Side-chain substitutions in a minibinder against an AraC effector-binding domain

The target was an AraC effector-binding domain-containing protein from Brevibacillus, of which the sequence used may represent a single domain. The binder was a helical miniprotein of 63 residues.

Target sequence: MEGMVVQVPQKHFIGMSFSGPFQTLVEGMTEHWGKFVARQQEIPLVIHPDVRYDISDENAKYRMYTEYVAVEVEGFERIPERMVAFTIPARTYARFTHVGPMSTVKDTYTQLFQWLAQQGLEMDETALRMERYDAQYIPSMHAPDRPENTYQIFIPLKEV

Starting binder sequence: MTKNEKRAEVHKLLSDKYPDVFDNHPNPKLLHKGIDSLSDEELDEVLTDESGEASEEVIEELQ

Predicted structure:
Amino acid sequence: MEGMVVQVPQKHFIGMSFSGPFQTLVEGMTEHWGKFVARQQEIPLVIHPDVRYDISDENAKYRMYTEYVAVEVEGFERIPERMVAFTIPARTYARFTHVGPMSTVKDTYTQLFQWLAQQGLEMDETALRMERYDAQYIPSMHAPDRPENTYQIFIPLKEV
Amino acid sequence: MTKNEKRAEVHKLLSDKYPDVFDNHPNPKLLHKGIDSLSDEELDEVLTDESGEASEEVIEELQ
């Protein structure tokens, strides 16, 4: 599998956060996705209604993790109750595409870090990781064992 | 070894050693994200650990 270095422009998001110890996220993230999908129509100014992001703030120092399930918006006209708005600045990412059952995500991650090493690229651990999902795979709706499941992984890169 | 090379090795090592955790987990992407958050020193502990204690601690925290 081969990655792609891409420039991603500044993006505005409205979404729902879910924070806790890692096991809490593991147990609750599928339900959290479902709650967001059920409320997504409340969000004004959505750029791509079939595209959703899982954005990760992984503060391992305290073993507390935050995931945002969100959509890109043109601006912050109105923020629905118990949702959050945030902006991710423009930056460079390494983009990888996973295709297959979710049990094979292990192979995708092994290959993507091998590729980063081969290219001499370094993850910026102070930045947020993004994952991009379209209608082909919605974690709360589609079975994880489908061979057509697909999503994109965006690893933020250190500035050189 | 670079940190990215260590991450690739740890992903493979843990997924091979604990297949039930990785293959049947309802949210496997979170497990791999958790591995990516390990420090350089934590990655080294997993890679050099003959007893398996470091690997087991990581898996317990990520389950």
């Amino acid at each position: 599998m081969e990655g792609m270095v891409v420039q991603v422009p500044q993006k505005h998001f409205i979404g729902m956060s879910f924070s806790g110890p890692f096991q809490t996220l593991v147990e609750g993230m599928t339900e959290h996705w479902g709650k967001f999908v059920a409320r997504q129509q409340e969000i004004p100014l959505v750029i791509h209604p079939d595209v959703r992001y899982d954005i990760s703030d992984e503060n391992a120092k305290y073993r507390m993790y935050t995931e945002y399930v969100a959509v890109e918006v043109e601006g912050f006209e109105r923020i629905p109750e118990r949702m959050v708005a945030f902006t991710i600045p423009a930056r460079t990412y390494a983009r990888f595409t996973h295709v297959g059952p979710m049990s094979t995500v292990k192979d995708t991650y092994t290959q993507l870090f091998q590729w980063l090493a081969q290219q001499g690229l370094e993850m910026d651990e102070t930045a947020l990781r993004m994952e991009r999902y379209d209608a082909q795979y919605i974690p709360s709706m589609h079975a994880p064992d489908r061979p057509e499941n697909t999503y994109q992984i965006f690893i933020p890169l250190k500035e050189v | 070894m670079t940190k990215n090379e260590k991450r690739a090795e740890v992903h493979k090592l843990l997924s091979d050693k604990y297949p039930d955790v990785f293959d049947n987990h309802p949210n496997p992407k979170l497990l791999h994200k958790g591995i990516d958050s390990l420090s350089d020193e934590e990655l080294d502990e997993v890679l050099t650990d003959e007893s398996g204690e470091a690997s087991e601690e990581v898996i317990e925290e990520l389950q």

The site on the target spanned helices and strands. The helices supplied two largely hydrophobic patches, one around Phe22, Leu25 and Val26 and the other around Val105, Tyr109 and Phe113. The strands presented a charged surface that included Asp54, Glu67, Arg129 and Glu131.

Every structure and every verdict on binding below came from computation, not measurement. Each mutant was made from, and compared with, the current lead, meaning the best design up to that point.

1. The first mutant carried phenylalanine in place of Leu30, a residue of binder helix 3 that rested against target Phe22, Leu25, Val26 and Met29. The complex was predicted to be about as tight as that of the starting design, which remained the lead. The ring exchanged target Val26 for Glu67, and binder Lys33 lost its salt bridge to target Asp54. The patch apparently accepted a larger hydrophobic group without rewarding it.

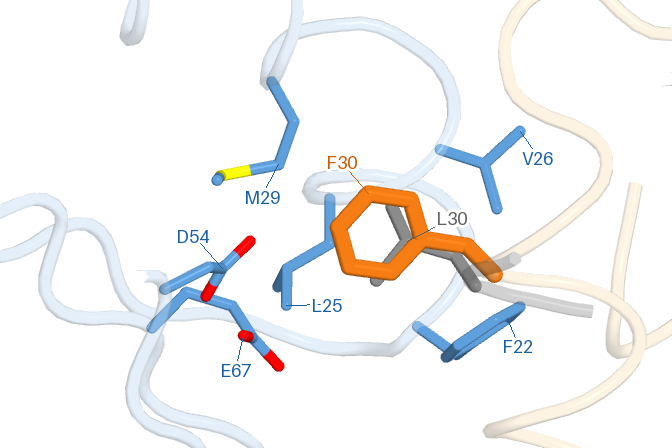
Phenylalanine (orange) in place of binder Leu30 (gray), with target residues including Phe22, Leu25, Val26 and Met29 in blue. The close-ups each come from a single predicted structure, whose polar contacts are dashed; the text follows the consensus of the predictions, so the two can differ.

2. In binder helix 1, phenylalanine was put in place of His11, which lay against target Tyr109, Thr110 and Phe113. After this substitution the binder was expected to bind far more loosely, and histidine stayed. The complex could not be modelled reliably, so a poor fit of the larger rigid ring is only a conjecture.

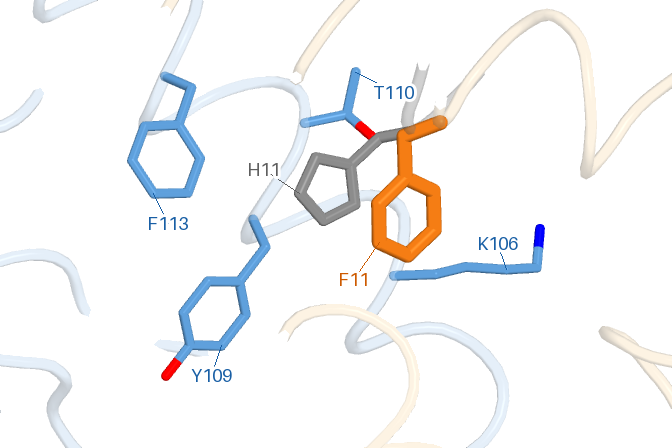
Phenylalanine in place of binder His11, with target Lys106, Tyr109, Thr110 and Phe113.

3. Binder Arg7, also in helix 1, touched target Phe113 and formed a salt bridge with target Glu125. The computed effect of alanine in place of Arg7 was to reduce binding, and the mutant was set aside. Alanine still reached Phe113 but could not pair with Glu125, which suggests that the charge pair contributed.

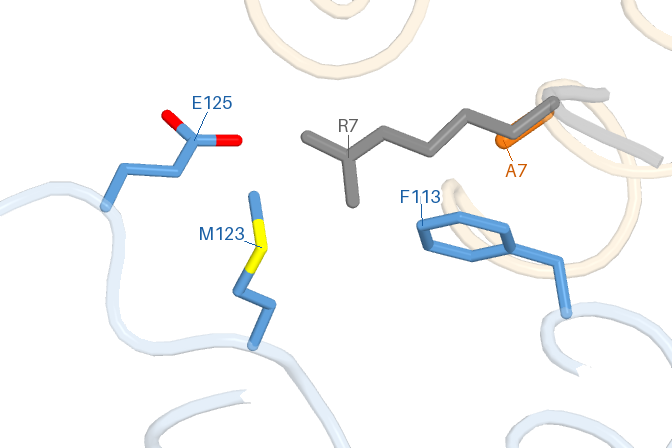
Alanine in place of binder Arg7, with target Phe113, Met123 and Glu125.

4. Glutamine in place of Ser15 lengthened a helix 1 side chain that contacted target Lys106. The modelled complex was about as tight as that of the current lead, so serine was kept. Glutamine added a hydrogen bond to target Thr110, but an exposed hydrogen bond often gains little because it replaces bonds to water.

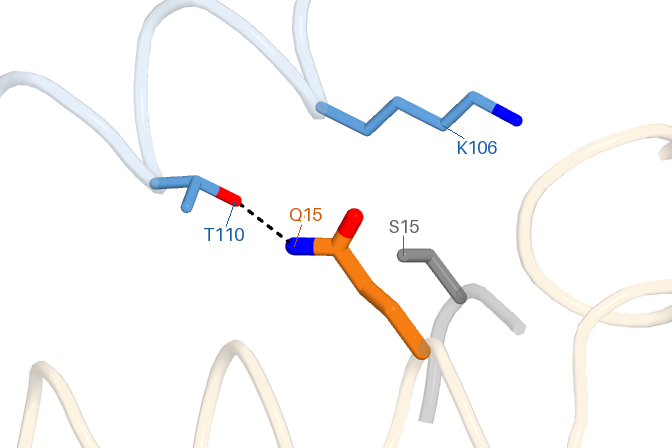
Glutamine in place of binder Ser15, with target Lys106 and Thr110.

5. Phenylalanine was put in place of Lys33, a helix 3 residue that formed salt bridges with target Asp54, Glu67 and Glu131 and a hydrogen bond with target Ser56. The binder was then predicted to bind more loosely, and lysine stayed. The ring lay against target Ser56 and Arg129, probably leaving the acidic cluster short of a countercharge.

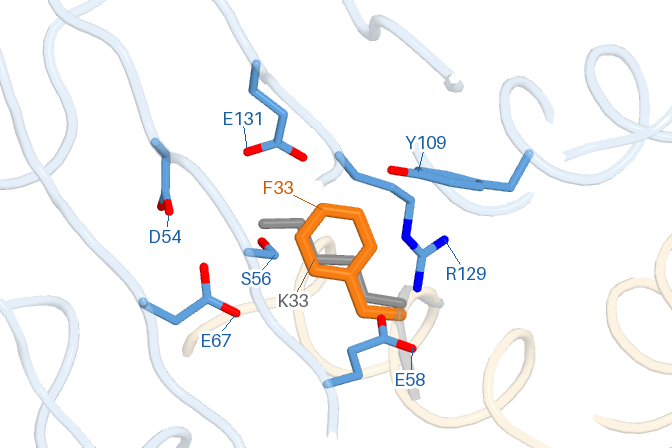
Phenylalanine in place of binder Lys33, with target Asp54, Ser56, Glu67, Arg129 and Glu131.

6. Binder Glu61, in helix 5, formed a salt bridge with target Arg63. Tyrosine in place of Glu61 left predicted binding essentially as it was, and the lead stood. Tyrosine contacted target Phe22 and Arg63 and hydrogen-bonded to target Tyr65, apparently an even exchange for the charge pair.

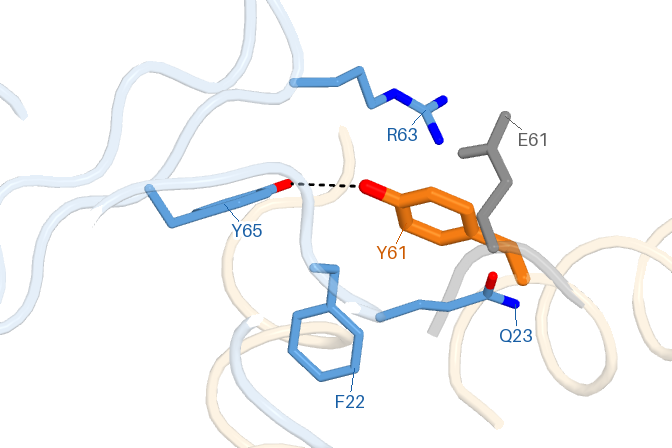
Tyrosine in place of binder Glu61, with target Phe22, Gln23, Arg63 and Tyr65.

7. The next mutant had arginine in place of His32, a helix 3 residue that sat against target Val105, Lys106 and Tyr109 and hydrogen-bonded to the Lys106 backbone. The complex was predicted to be far looser than with the current lead, and the substitution was dropped. No dependable structure emerged, although a long, charged side chain would plausibly suit this largely nonpolar spot poorly.

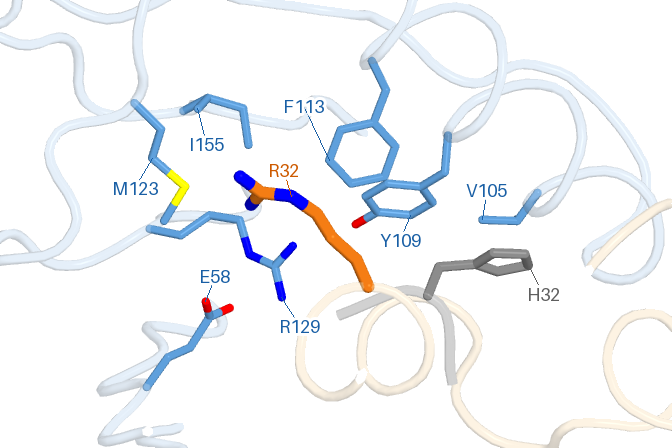
Arginine in place of binder His32, with target Val105, Tyr109, Phe113 and Arg129.

8. Serine was put in place of Asp36, which extended from helix 3 to touch target Tyr109 and Phe113 and form a salt bridge with target Arg129. After this substitution the binder was expected to bind more tightly, and it became the current lead. Serine kept the Phe113 contact and hydrogen-bonded to Arg129, while binder Ser37 gained a hydrogen bond to target Glu58. A small neutral group may have been easier to bury beside aromatic rings than a carboxylate.

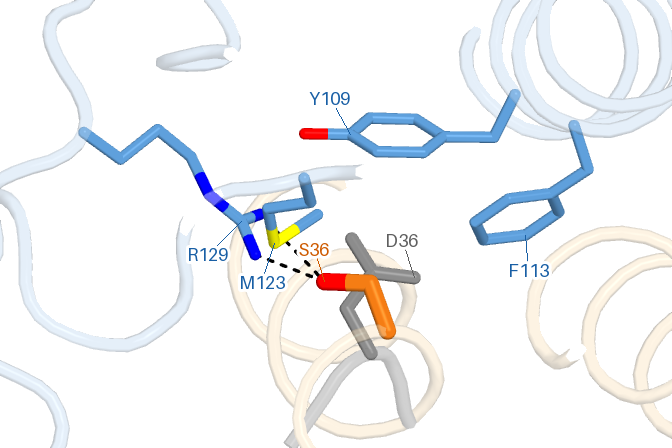
Serine in place of binder Asp36, with target Tyr109, Phe113, Met123 and Arg129.

9. Binder Asn4, in helix 1, nestled against target Leu116 and Ala117 and hydrogen-bonded to the backbone of target Leu121. Tyrosine in place of Asn4 sharply reduced predicted binding and was not retained. The binder could no longer be placed with confidence, perhaps because the ring could neither fit there nor reproduce the short amide's hydrogen bond.

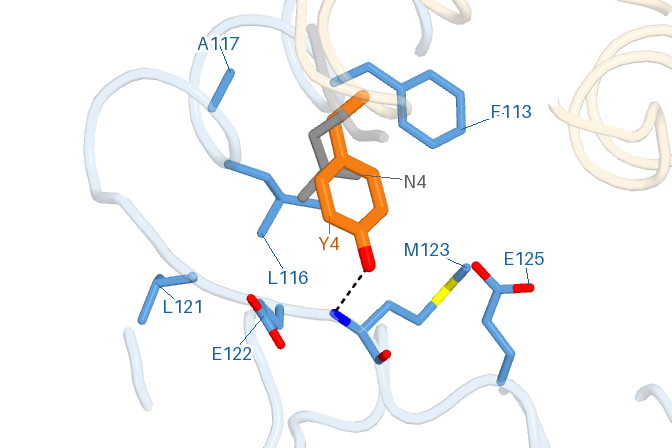
Tyrosine in place of binder Asn4, with target Phe113, Leu116, Ala117 and Leu121.

10. Tryptophan in place of the binder's own Phe22 enlarged a helix 2 residue that touched target Lys106. The computed complex was far looser than with the current lead, so phenylalanine remained. Tryptophan still touched Lys106, but binder Lys29 lost its packing against target Tyr133 and Tyr151. The larger ring may have disturbed helix 3, though the contacts hardly explain so large an effect.

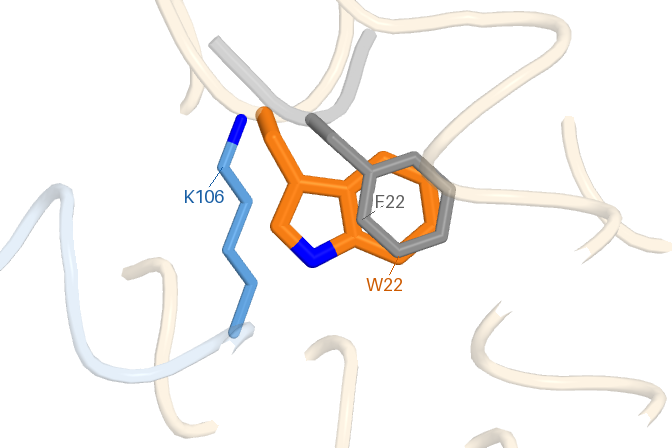
Tryptophan in place of binder Phe22, with target Lys106.

11. In helix 5, tryptophan was put in place of Leu62, which leaned on target Phe22. The binder was then predicted to bind far more loosely, and leucine stayed. That contact survived, but binder Pro26 parted from target Val26 and binder Ser37 lost its hydrogen bond to target Glu58. With new contacts appearing at target Phe113 and Ala117, the added bulk may have shifted the binder's seating.

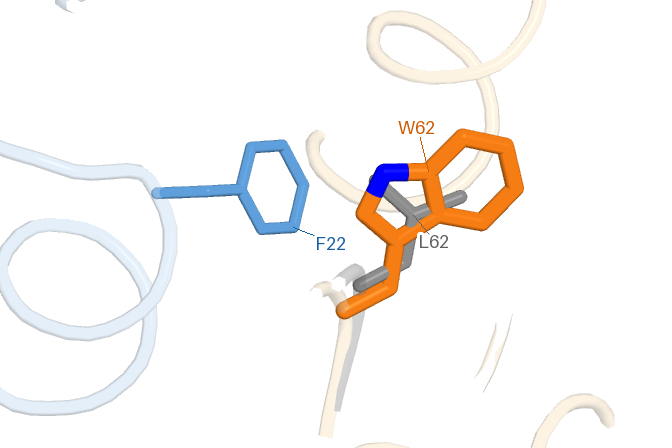
Tryptophan in place of binder Leu62, with target Phe22.

12. Leucine in place of His32 removed the ring that lay on target Val105, Lys106 and Tyr109. Its modelled effect was to reduce binding, and the lead was unchanged. Leucine touched the same residues but lacked the hydrogen bond to the Lys106 backbone, a loss its packing apparently did not repay.

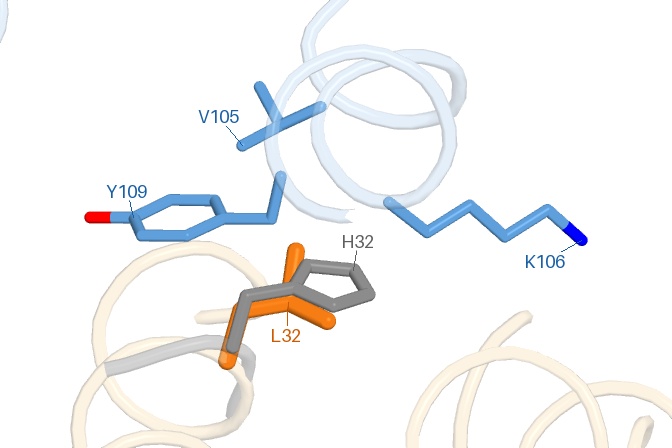
Leucine in place of binder His32, with target Val105, Lys106 and Tyr109.

13. Methionine in place of His32 presented an unbranched side chain to the same target residues. The complex was predicted to be tighter, and this mutant, which also carried Ser36, became the current lead. Like leucine, methionine kept the packing partners and gave up the hydrogen bond, and binder Lys33 gained a contact with target Glu58. The contacts scarcely distinguish the two substitutions, but the flexible methionine may have followed the surface more closely.

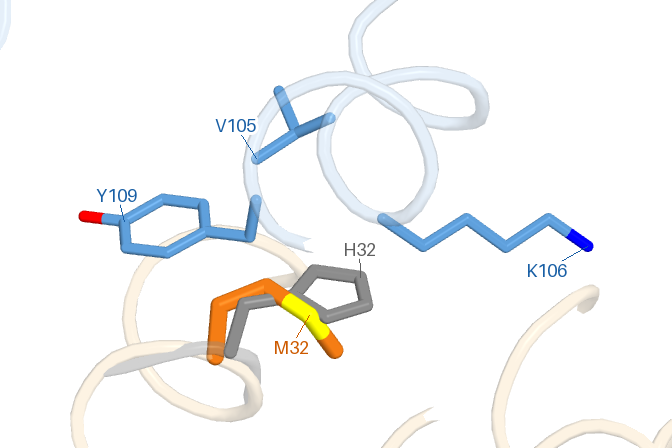
Methionine in place of binder His32, with target Val105, Lys106 and Tyr109.

14. Aspartate was put in place of Glu61, which by now only grazed target Phe22, Gln23, Arg63 and Tyr65. Afterward the binder was expected to bind much as before, and glutamate was kept. Aspartate formed a salt bridge with Arg63 but, as with tyrosine, contacts at this peripheral position seemed to matter little.

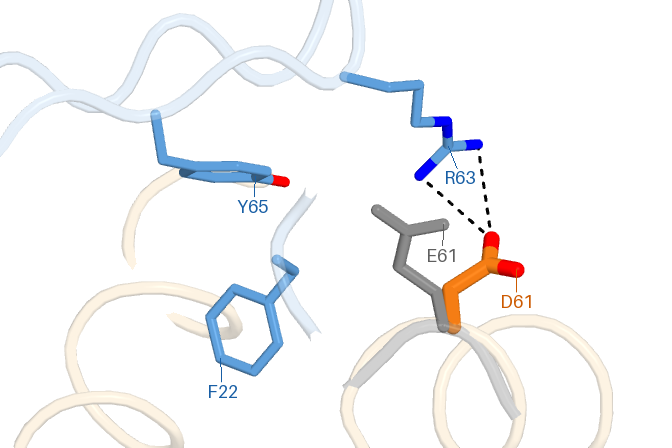
Aspartate in place of binder Glu61, with target Phe22, Arg63 and Tyr65.

15. Binder Lys33 still paired with target Asp54, Glu67 and Glu131. Threonine in place of Lys33 greatly reduced computed binding and was discarded. There was no trustworthy model to inspect. Like phenylalanine, threonine lacked the positive charge, and it presumably filled less of the vacated space as well.

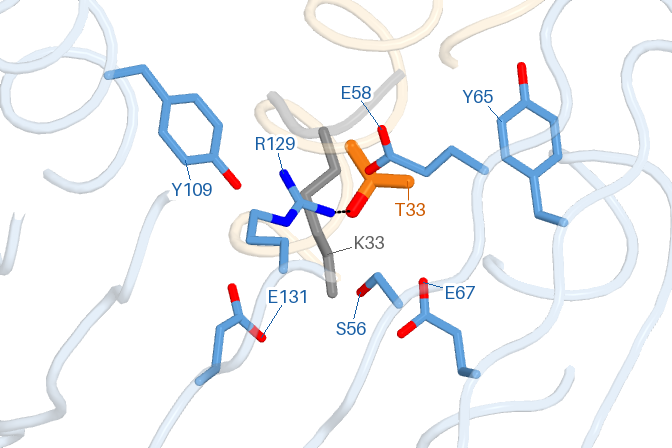
Threonine in place of binder Lys33, with target Ser56, Glu58, Glu67, Arg129 and Glu131.

16. Isoleucine in place of Met32 altered the side chain lying against target Val105, Lys106 and Tyr109. The modelled complex was far looser than with the current lead, and methionine remained. Isoleucine missed Val105, and binder Lys33 lost its salt bridge to target Asp54. Together with the leucine result, this suggests that the position needed reach and flexibility as well as hydrophobicity.

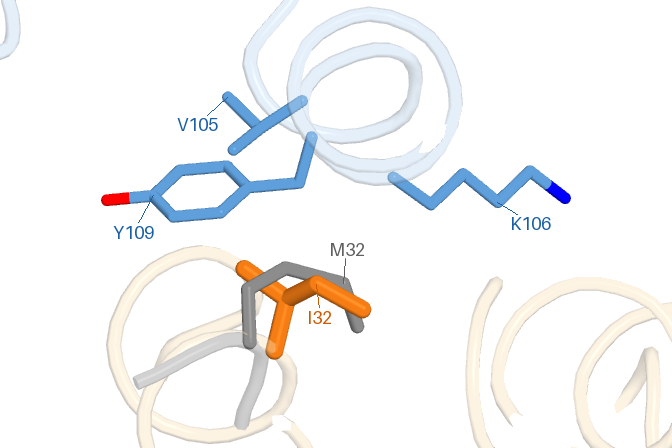
Isoleucine in place of binder Met32, with target Val105, Lys106 and Tyr109.

17. Valine was put in place of Leu30, which in the current lead contacted target Phe22, Leu25, Val26 and Glu67. The binder was then predicted to bind more loosely, so leucine stayed. Valine kept the hydrophobic partners but fell short of Glu67. Since phenylalanine had been tolerated, the patch probably needed at least the bulk of leucine.

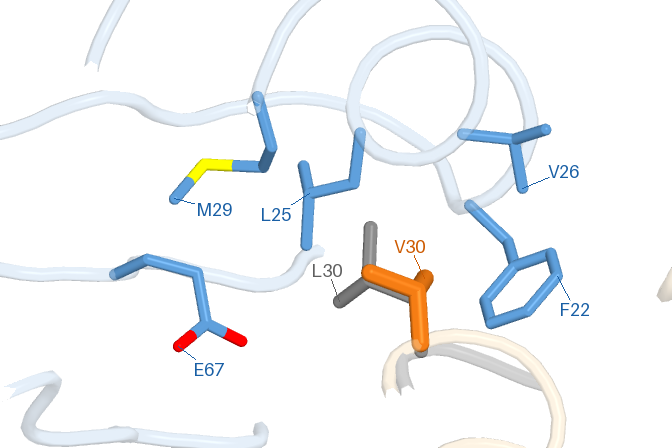
Valine in place of binder Leu30, with target Phe22, Leu25, Val26, Met29 and Glu67.

18. Binder His11 now touched target Lys106 and Thr110, hydrogen-bonding to Thr110 and to the Lys106 backbone. Isoleucine in place of His11 greatly boosted predicted binding, and the mutant became the current lead. Isoleucine gave up those bonds and settled against target Lys106, Tyr109 and Phe113. Binder Glu5, Lys12 and Ser15 also gained contacts, although binder Asp23 lost its salt bridge to Lys106. A compact aliphatic group may have seated helix 1 in a way that the phenylalanine ring, tried in an earlier lead, could not.

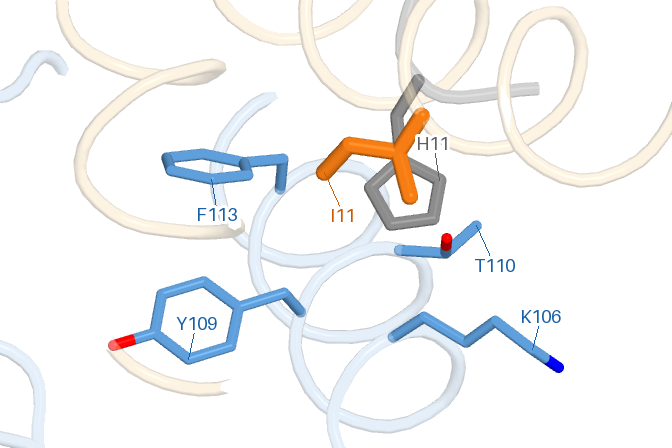
Isoleucine in place of binder His11, with target Lys106, Tyr109, Thr110 and Phe113.

The best design overall combined isoleucine in place of His11, methionine in place of His32 and serine in place of Asp36. Its interface was modelled with confidence, and it was predicted to bind far more tightly than the starting design.

Final binder sequence: MTKNEKRAEVIKLLSDKYPDVFDNHPNPKLLMKGISSLSDEELDEVLTDESGEASEEVIEELQ

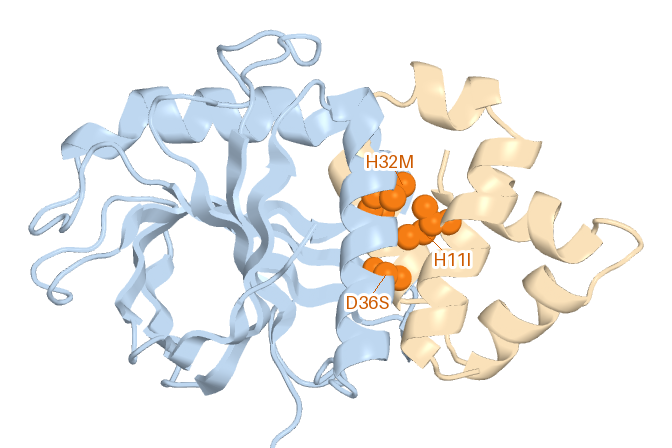
The final complex, with the target in pale blue, the binder in pale orange and the side chains of binder Ile11, Met32 and Ser36 as orange spheres.

Against this target, the predictions favored an interface carried mainly by binder helices 1 and 3. The hydrophobic patches were best served by compact isoleucine at binder position 11, flexible methionine at 32, and leucine or phenylalanine at 30. Among the binder's polar residues, the predictions favored Lys33 for the target's acidic cluster, Arg7 for target Glu125, Asn4 for the backbone of target Leu121, and a small neutral serine at 36 beside target Phe113 and Arg129. Binder positions 15 and 61 tolerated the substitutions tried.

The predictions disfavored removing the positive charge at binder position 7 or 33, shortening the side chain at 30, and placing arginine or a branched aliphatic residue at 32. They also weighed heavily against added aromatic bulk at binder positions 4, 11, 22 and 62.